Interviewer: What is the target?

Designer: An RNA-binding S4 domain-containing protein from Bacteroidota, possibly just one domain of it. The site spans helices, strand edges and loops, mixing acidic and hydrophobic side chains.

Interviewer: The target sequence is: MKTQFPLRKDQEYIHLIQLLKATNMVDNGALAQELVVEGEVKVNGEVEYQKRKKIRKGDKVEIWEEVIEVI

The starting design, a 76-residue minibinder, is: PRITEADREAAERAFMRVVAAYLENKRLSRRGGGLSRAGFERIARRSRRQRSELRRALAEGDAERLRRLIAEVFSQ

A model of the two together, with the target as the first chain:
């Protein structure tokens, strides 16, 4: 399933764990952090382990069957 | 029978329980603690089904199915 997540006009990036919460993949930061630490999340095709990775316009984030395109 | 606010709260707790249980079993499979790859894959499939069905029951307003799913999650 693909979701487009628009950054605000004044927003250069969003941290990975905040993106996971904002897109309702989880409802709390502890689970978001654990998902990233356990290697469940890919950024631009590569497994990402940095929970505070800056995600910018054009980045693609994948978790389970979900694809988030940041626009 | 309609989905109540208590049902929605319980469904959210059930959803997060499914995610947490999946992650715990993934850690166990990595430790070599007796959980085979096939065993973990069965758990992963169950978790995916439970997440999907909880969201679908909420979206469709199917209170009976939602409550059955909640009970399943907390009984496993």

What are the outcomes based on?

Designer: Every structure and effect here is a computed prediction, with no experiment to confirm it.

Interviewer: Binder V19, in helix 1, rests on target L31 and W64. Binder R51, in helix 2, touches W64 and salt-bridges target E65. Would switching to V19K with R51I improve our hit?

Designer: No, a predicted setback, with no reliable binding pose. Lysine brings charge to a hydrophobic contact and isoleucine cannot form the salt bridge, so either could be responsible.

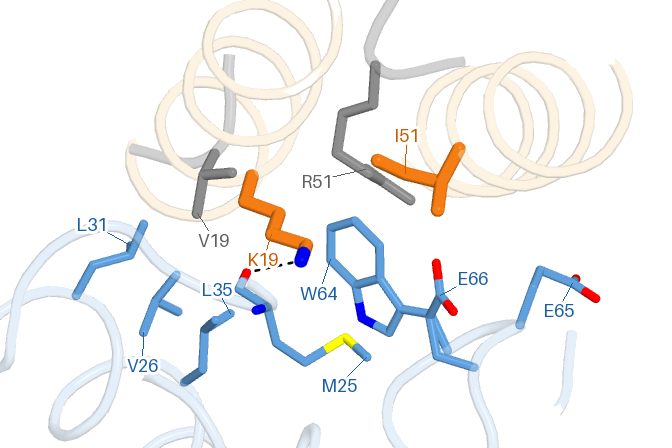
V19K and R51I near target L31, W64 and E65, with old side chains gray, new ones orange and target residues blue. In every panel, a dashed line is a polar contact in that particular model; only those that persist from model to model count as bonds in the text.

Interviewer: Binder L23 lies against target E34, L35 and E38, while binder R48 touches and salt-bridges E65. Would L23E with R48N be a gain or a loss?

Designer: A predicted loss, and the binder's placement becomes uncertain. Both changes plausibly suit this acidic surface poorly: one adds negative charge beside glutamates, and the other removes positive charge.

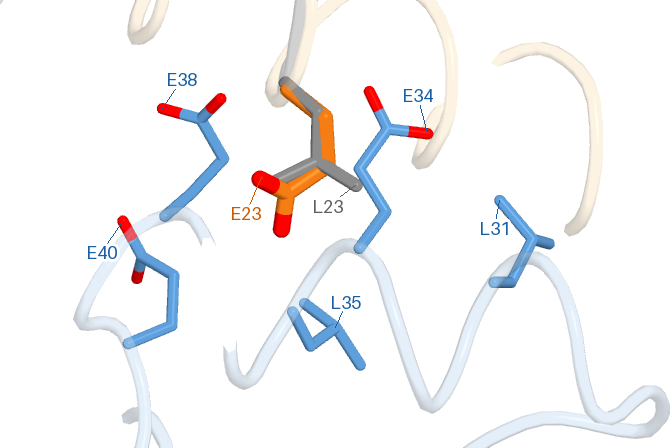
L23E laid onto the earlier pose, near target E34, L35 and E38.

Interviewer: Binder R55, in helix 2, hydrogen-bonds to the backbone of target N24. Would R55F help or hurt, together with L23G at the L35 contact?

Designer: Hurt, in the prediction, which finds no convincing arrangement. Glycine removes the packing side chain and may weaken the helix, while phenylalanine cannot supply arginine's hydrogen bond.

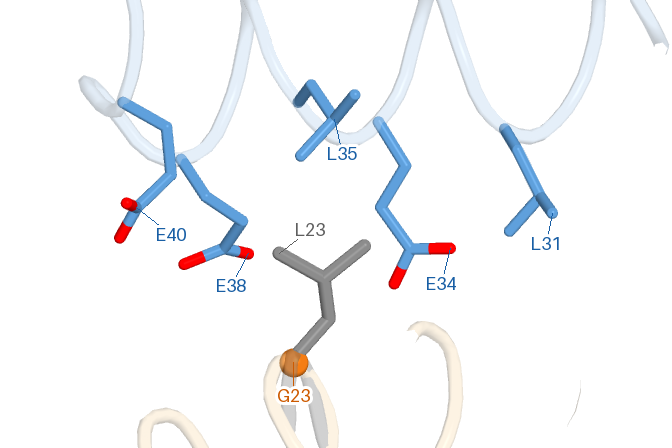
L23G laid onto the earlier pose, near target E34, L35 and E38.

Interviewer: Binder F15 only grazes target M25, and binder Y22 leans on and hydrogen-bonds to target E40. Suppose F15E and Y22K were present. Would this be a poorer binder?

Designer: Yes, a poorer one as modelled, without a dependable pose. Losing the tyrosine ring may matter, but the new acid at 15 could too.

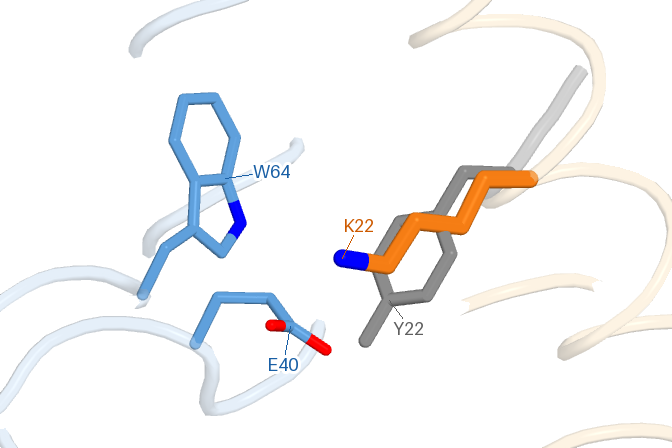
Y22K laid onto the earlier pose, near target E40 and W64.

Interviewer: Binder A20 brushes target L31. Binder K26 salt-bridges target E40 and hydrogen-bonds to the backbone of E38. Tighter or looser binding after A20L with K26Y?

Designer: Looser, by prediction, and the docking is unresolved. Tyrosine gives up the charge pairing, and leucine might crowd L31, though the two effects can't be separated.

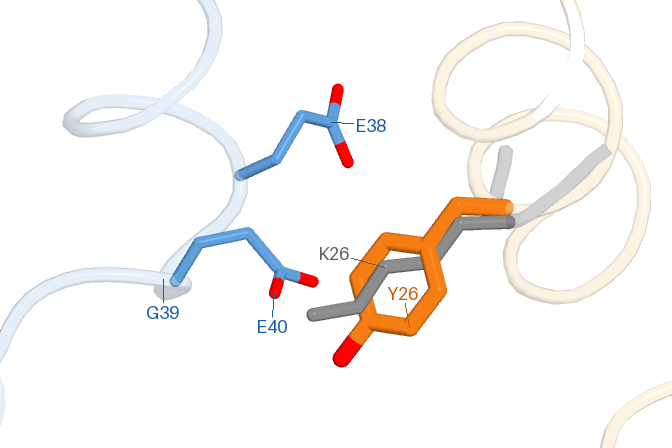
K26Y laid onto the earlier pose, near target E38, G39 and E40.

Interviewer: Binder R48 and R51 both pair with target E65. Would adopting R48N with R51A be an improvement?

Designer: No, a computed setback, with no trustworthy pose. Neither replacement can salt-bridge E65, and alanine offers little to target W64, which may leave helix 2 poorly anchored.

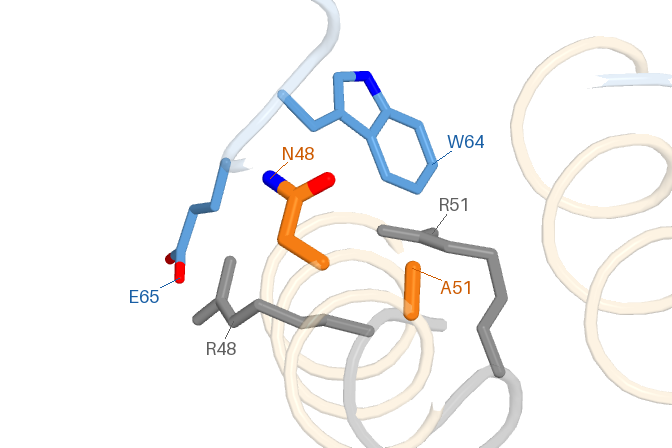
R48N and R51A near target W64 and E65.

Interviewer: Is R48L alone, at that E65 salt bridge, a gain or a loss?

Designer: A predicted loss, again with uncertain placement. This isolates position 48: the starting design seems to need a long, positive side chain there, which leucine cannot imitate.

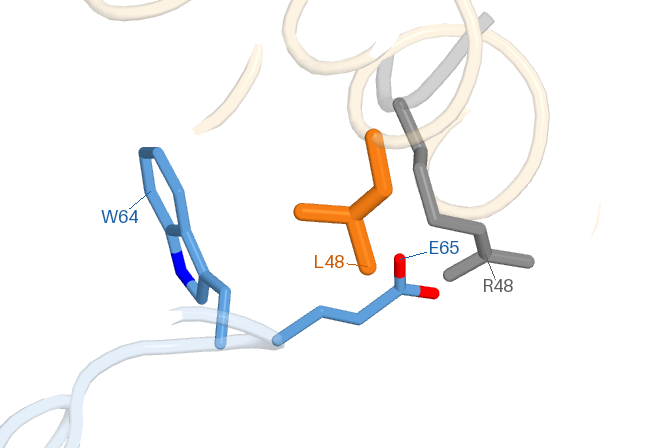
R48L near target W64 and E65.

Interviewer: Back to binder L23, on target E34, L35 and E38, and binder R55, bonded to target N24. Does L23G with R55M help or hurt?

Designer: It is expected to hurt, and no clear binding mode emerges. Methionine keeps some of arginine's reach but not its hydrogen bonding. Both glycine variants fare worse, yet both also alter 55, so the cause stays open.

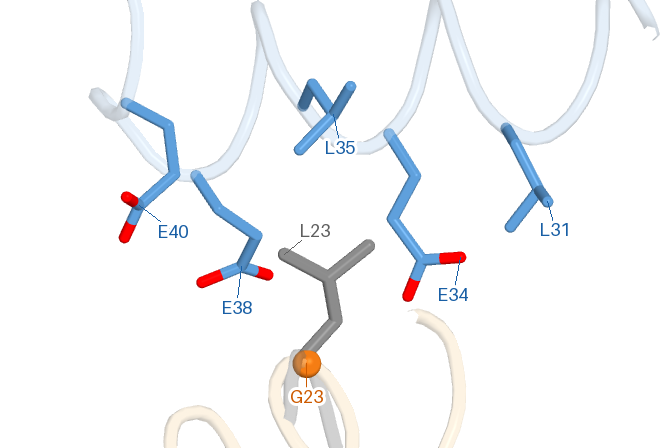
L23G laid onto the earlier pose, beside target L31, L35 and E38.

Interviewer: Suppose L23F sits at that L35 contact, and R51M replaces the arginine touching target W64 and E65. A poorer binder?

Designer: Yes, poorer in the prediction, with the pose in doubt. The ring may fit badly where leucine sat, or the missing E65 salt bridge may be enough to explain it.

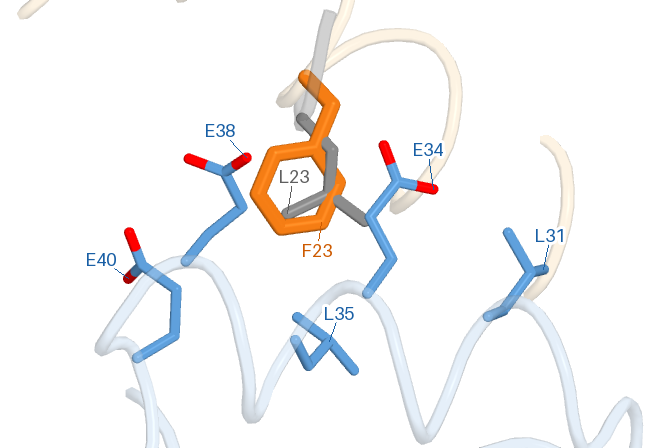
L23F near target E34, L35 and E38.

Interviewer: The best design so far is still the starting one, where binder F15 and A20 hardly reach target M25 and L31. Tighter or looser after F15K with A20E?

Designer: Much tighter, as predicted, and both changes carry forward. Binder E20 packs against L31, presumably through its carbon stem, while K15 makes no lasting contact. Binder Y22 gains target W64, R55 salt-bridges E65, and binder E12 no longer sits close to the like charge of target D27. The interface seems to settle better overall, but neither change can take sole credit.

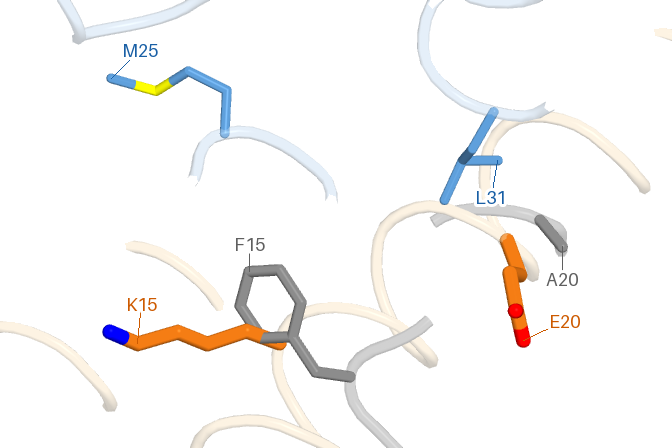
F15K and A20E near target M25 and L31.

Interviewer: Binder M16, in helix 1, packs against target V26 and D27. Would M16N improve on the best design so far?

Designer: No, a predicted setback. N16 hydrogen-bonds to the side chain and backbone of D27 and touches L31, while binder R48 gains target W64 and R51 gains M25. But binder V19 loses W64, and R51 and R55 lose their E65 salt bridges. Those losses may outweigh the new bonds.

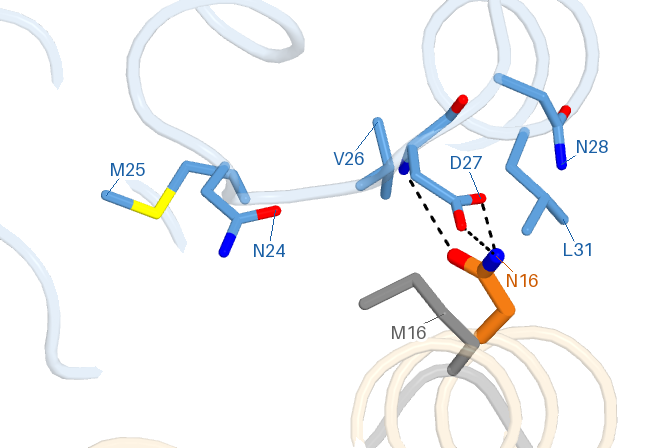
M16N near target V26, D27 and L31.

Interviewer: Binder E12 now hydrogen-bonds to target N24, and binder E20 rests on L31. Is E12L with E20K a gain or a loss?

Designer: A large predicted loss, leaving no credible pose. Leucine cannot make that hydrogen bond, and lysine reverses the charge at 20. An acidic target evidently need not welcome every added positive charge, although either change could be at fault.

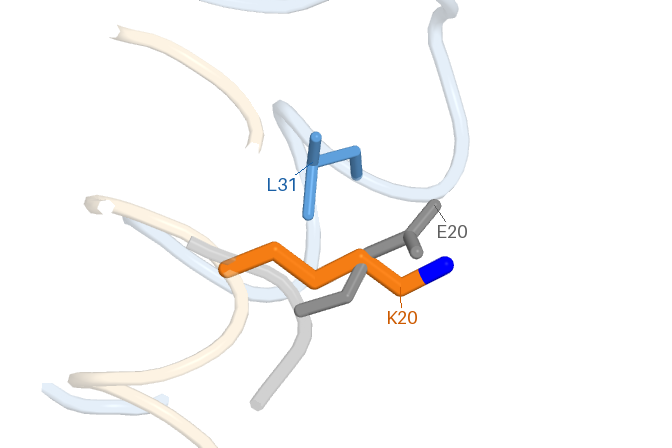
E20K near target L31.

Interviewer: Would E12K, at the N24 contact, help or hurt alongside R30V? Binder R30, in helix 1, salt-bridges target E38.

Designer: Hurt badly, by the prediction. Neither new residue keeps a stable contact, and binder Y22 loses target W64. Giving up polar links at both ends of the helix's binding face probably loosens it.

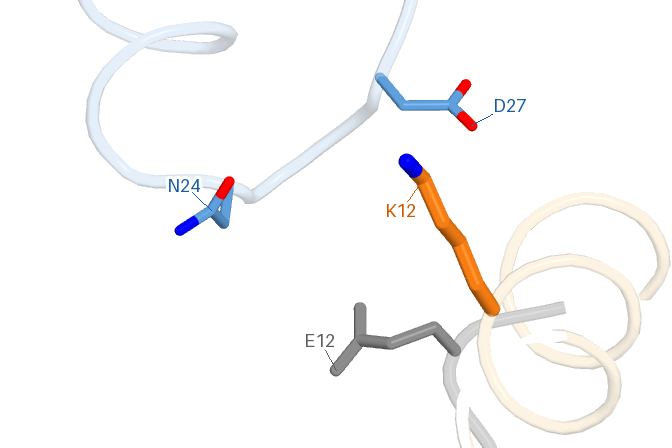
E12K near target N24 and D27.

Interviewer: Binder Y22 hydrogen-bonds to target E40 and packs against both E40 and W64. Suppose Y22K came alone. A poorer binder?

Designer: Yes, far poorer as computed, with no settled placement. Lysine could in principle pair with E40, so the result suggests that charge cannot replace tyrosine's combination of ring and hydroxyl.

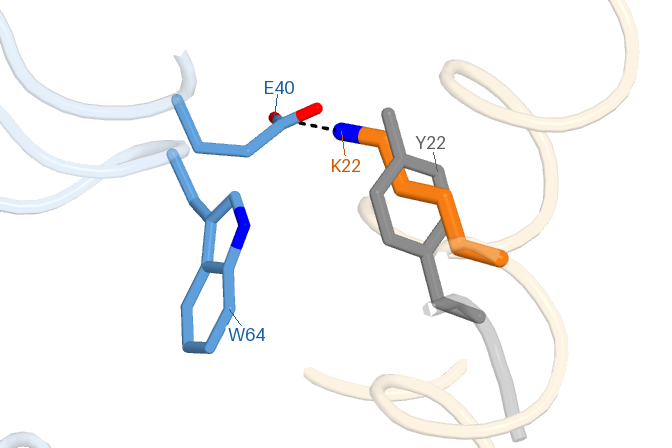
Y22K near target E40 and W64.

Interviewer: Take binder E12, bonded to target N24, and binder R51, on target W64 and E65. Tighter or looser after E12Q with R51H?

Designer: Predicted to be much tighter, and both changes are kept. Q12 hydrogen-bonds to target D27, which plausibly suits a neutral amide better than an acid. H51 packs against M25 and W64 and bonds to the M25 backbone, pairing a ring with a polar group as isoleucine, alanine and methionine cannot. Binder K15 also bonds to the N24 backbone, V19 reaches V26 and K26 salt-bridges E38, though R55 loses its bridge to E65. The credit belongs to the pair.

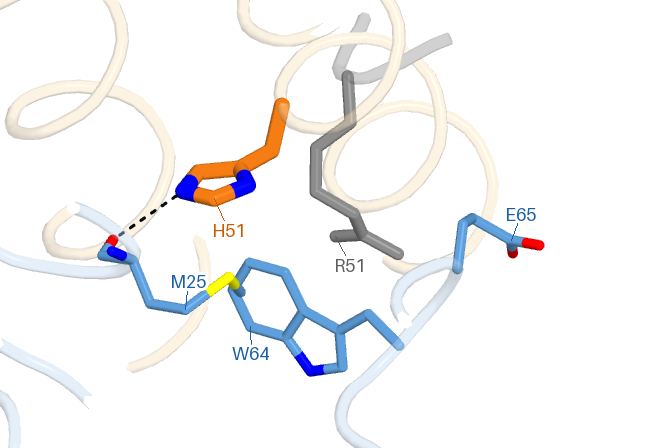
R51H near target M25, W64 and E65.

Interviewer: In this background, binder M16 still lies on target V26 and D27. Would switching to M16N improve our hit?

Designer: Yes, a predicted improvement, and it carries forward. N16 makes the same D27 hydrogen bonds and L31 contact as before. Binder R55 gains target M1, while V19 loses L31 but keeps W64. The likely difference is context: positions 51 and 55 no longer have E65 salt bridges to forfeit.

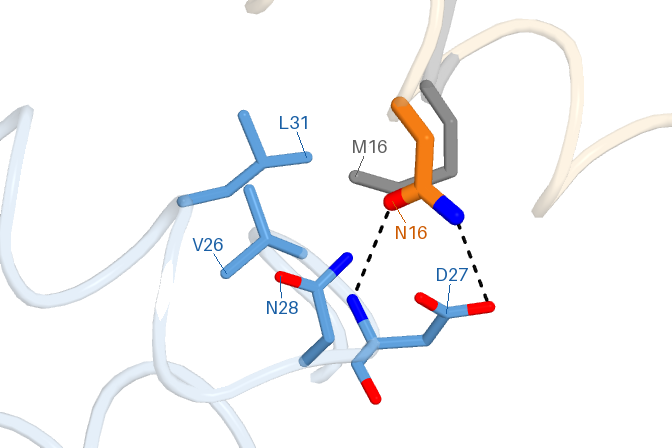
M16N beside target V26, D27 and L31.

Interviewer: Binder A21 has no regular target contact, and binder R48 now packs against target W64. Is A21S with R48K a gain or a loss?

Designer: Neither one, in the prediction, so the best design so far stands. S21 stays out of contact and K48 still touches W64. Lysine probably serves because it remains long and positive.

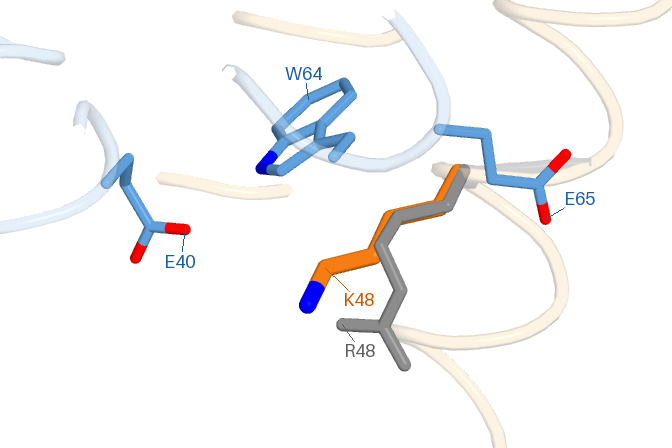
R48K near target E40, W64 and E65.

Interviewer: Which design is best overall?

Designer: The one carrying E12Q, F15K, M16N, A20E and R51H. It is predicted to bind far better than the start, with a confidently modelled interface.

Its sequence is: PRITEADREAAQRAKNRVVEAYLENKRLSRRGGGLSRAGFERIARRSRRQHSELRRALAEGDAERLRRLIAEVFSQ

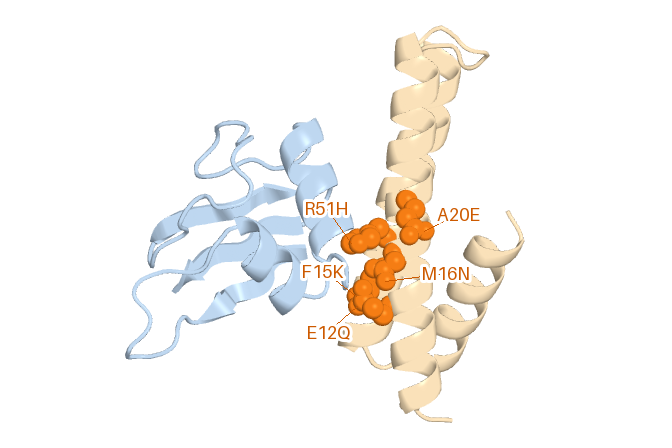
The final complex, target pale blue and binder pale orange, with side chains that differ from the start as orange spheres.

Interviewer: What does this target want from a binder?

Designer: The predictions favor a hydrophobic center on helix 1, with binder V19 against target V26, L35 and W64, and L23 against E34, L35 and E38. Tyrosine at 22, spanning E40 and W64, has direct support from a single change. Beside that center, binder K26, R27 and R30 offer positive charges to target E40, E34 and E38, and E20 rests on L31.

Near target D27, they favor neutral amides at binder 12 and 16, with K15 bonding to the N24 backbone. The asparagine pays off only once Q12 and H51 are present. On helix 2, they favor histidine at 51 against M25 and W64, arginine or lysine at 48 against W64, and R55 reaching target E66 and the T23 and N24 backbones.

They argue against lysine at 22 and, at least in the starting design, leucine at 48. More tentatively, since these changes come in pairs, avoid charge at 19 or 23, glycine or phenylalanine at 23, leucine or lysine at 12, lysine at 20, and removing the positive charge at 26, 30 or 55.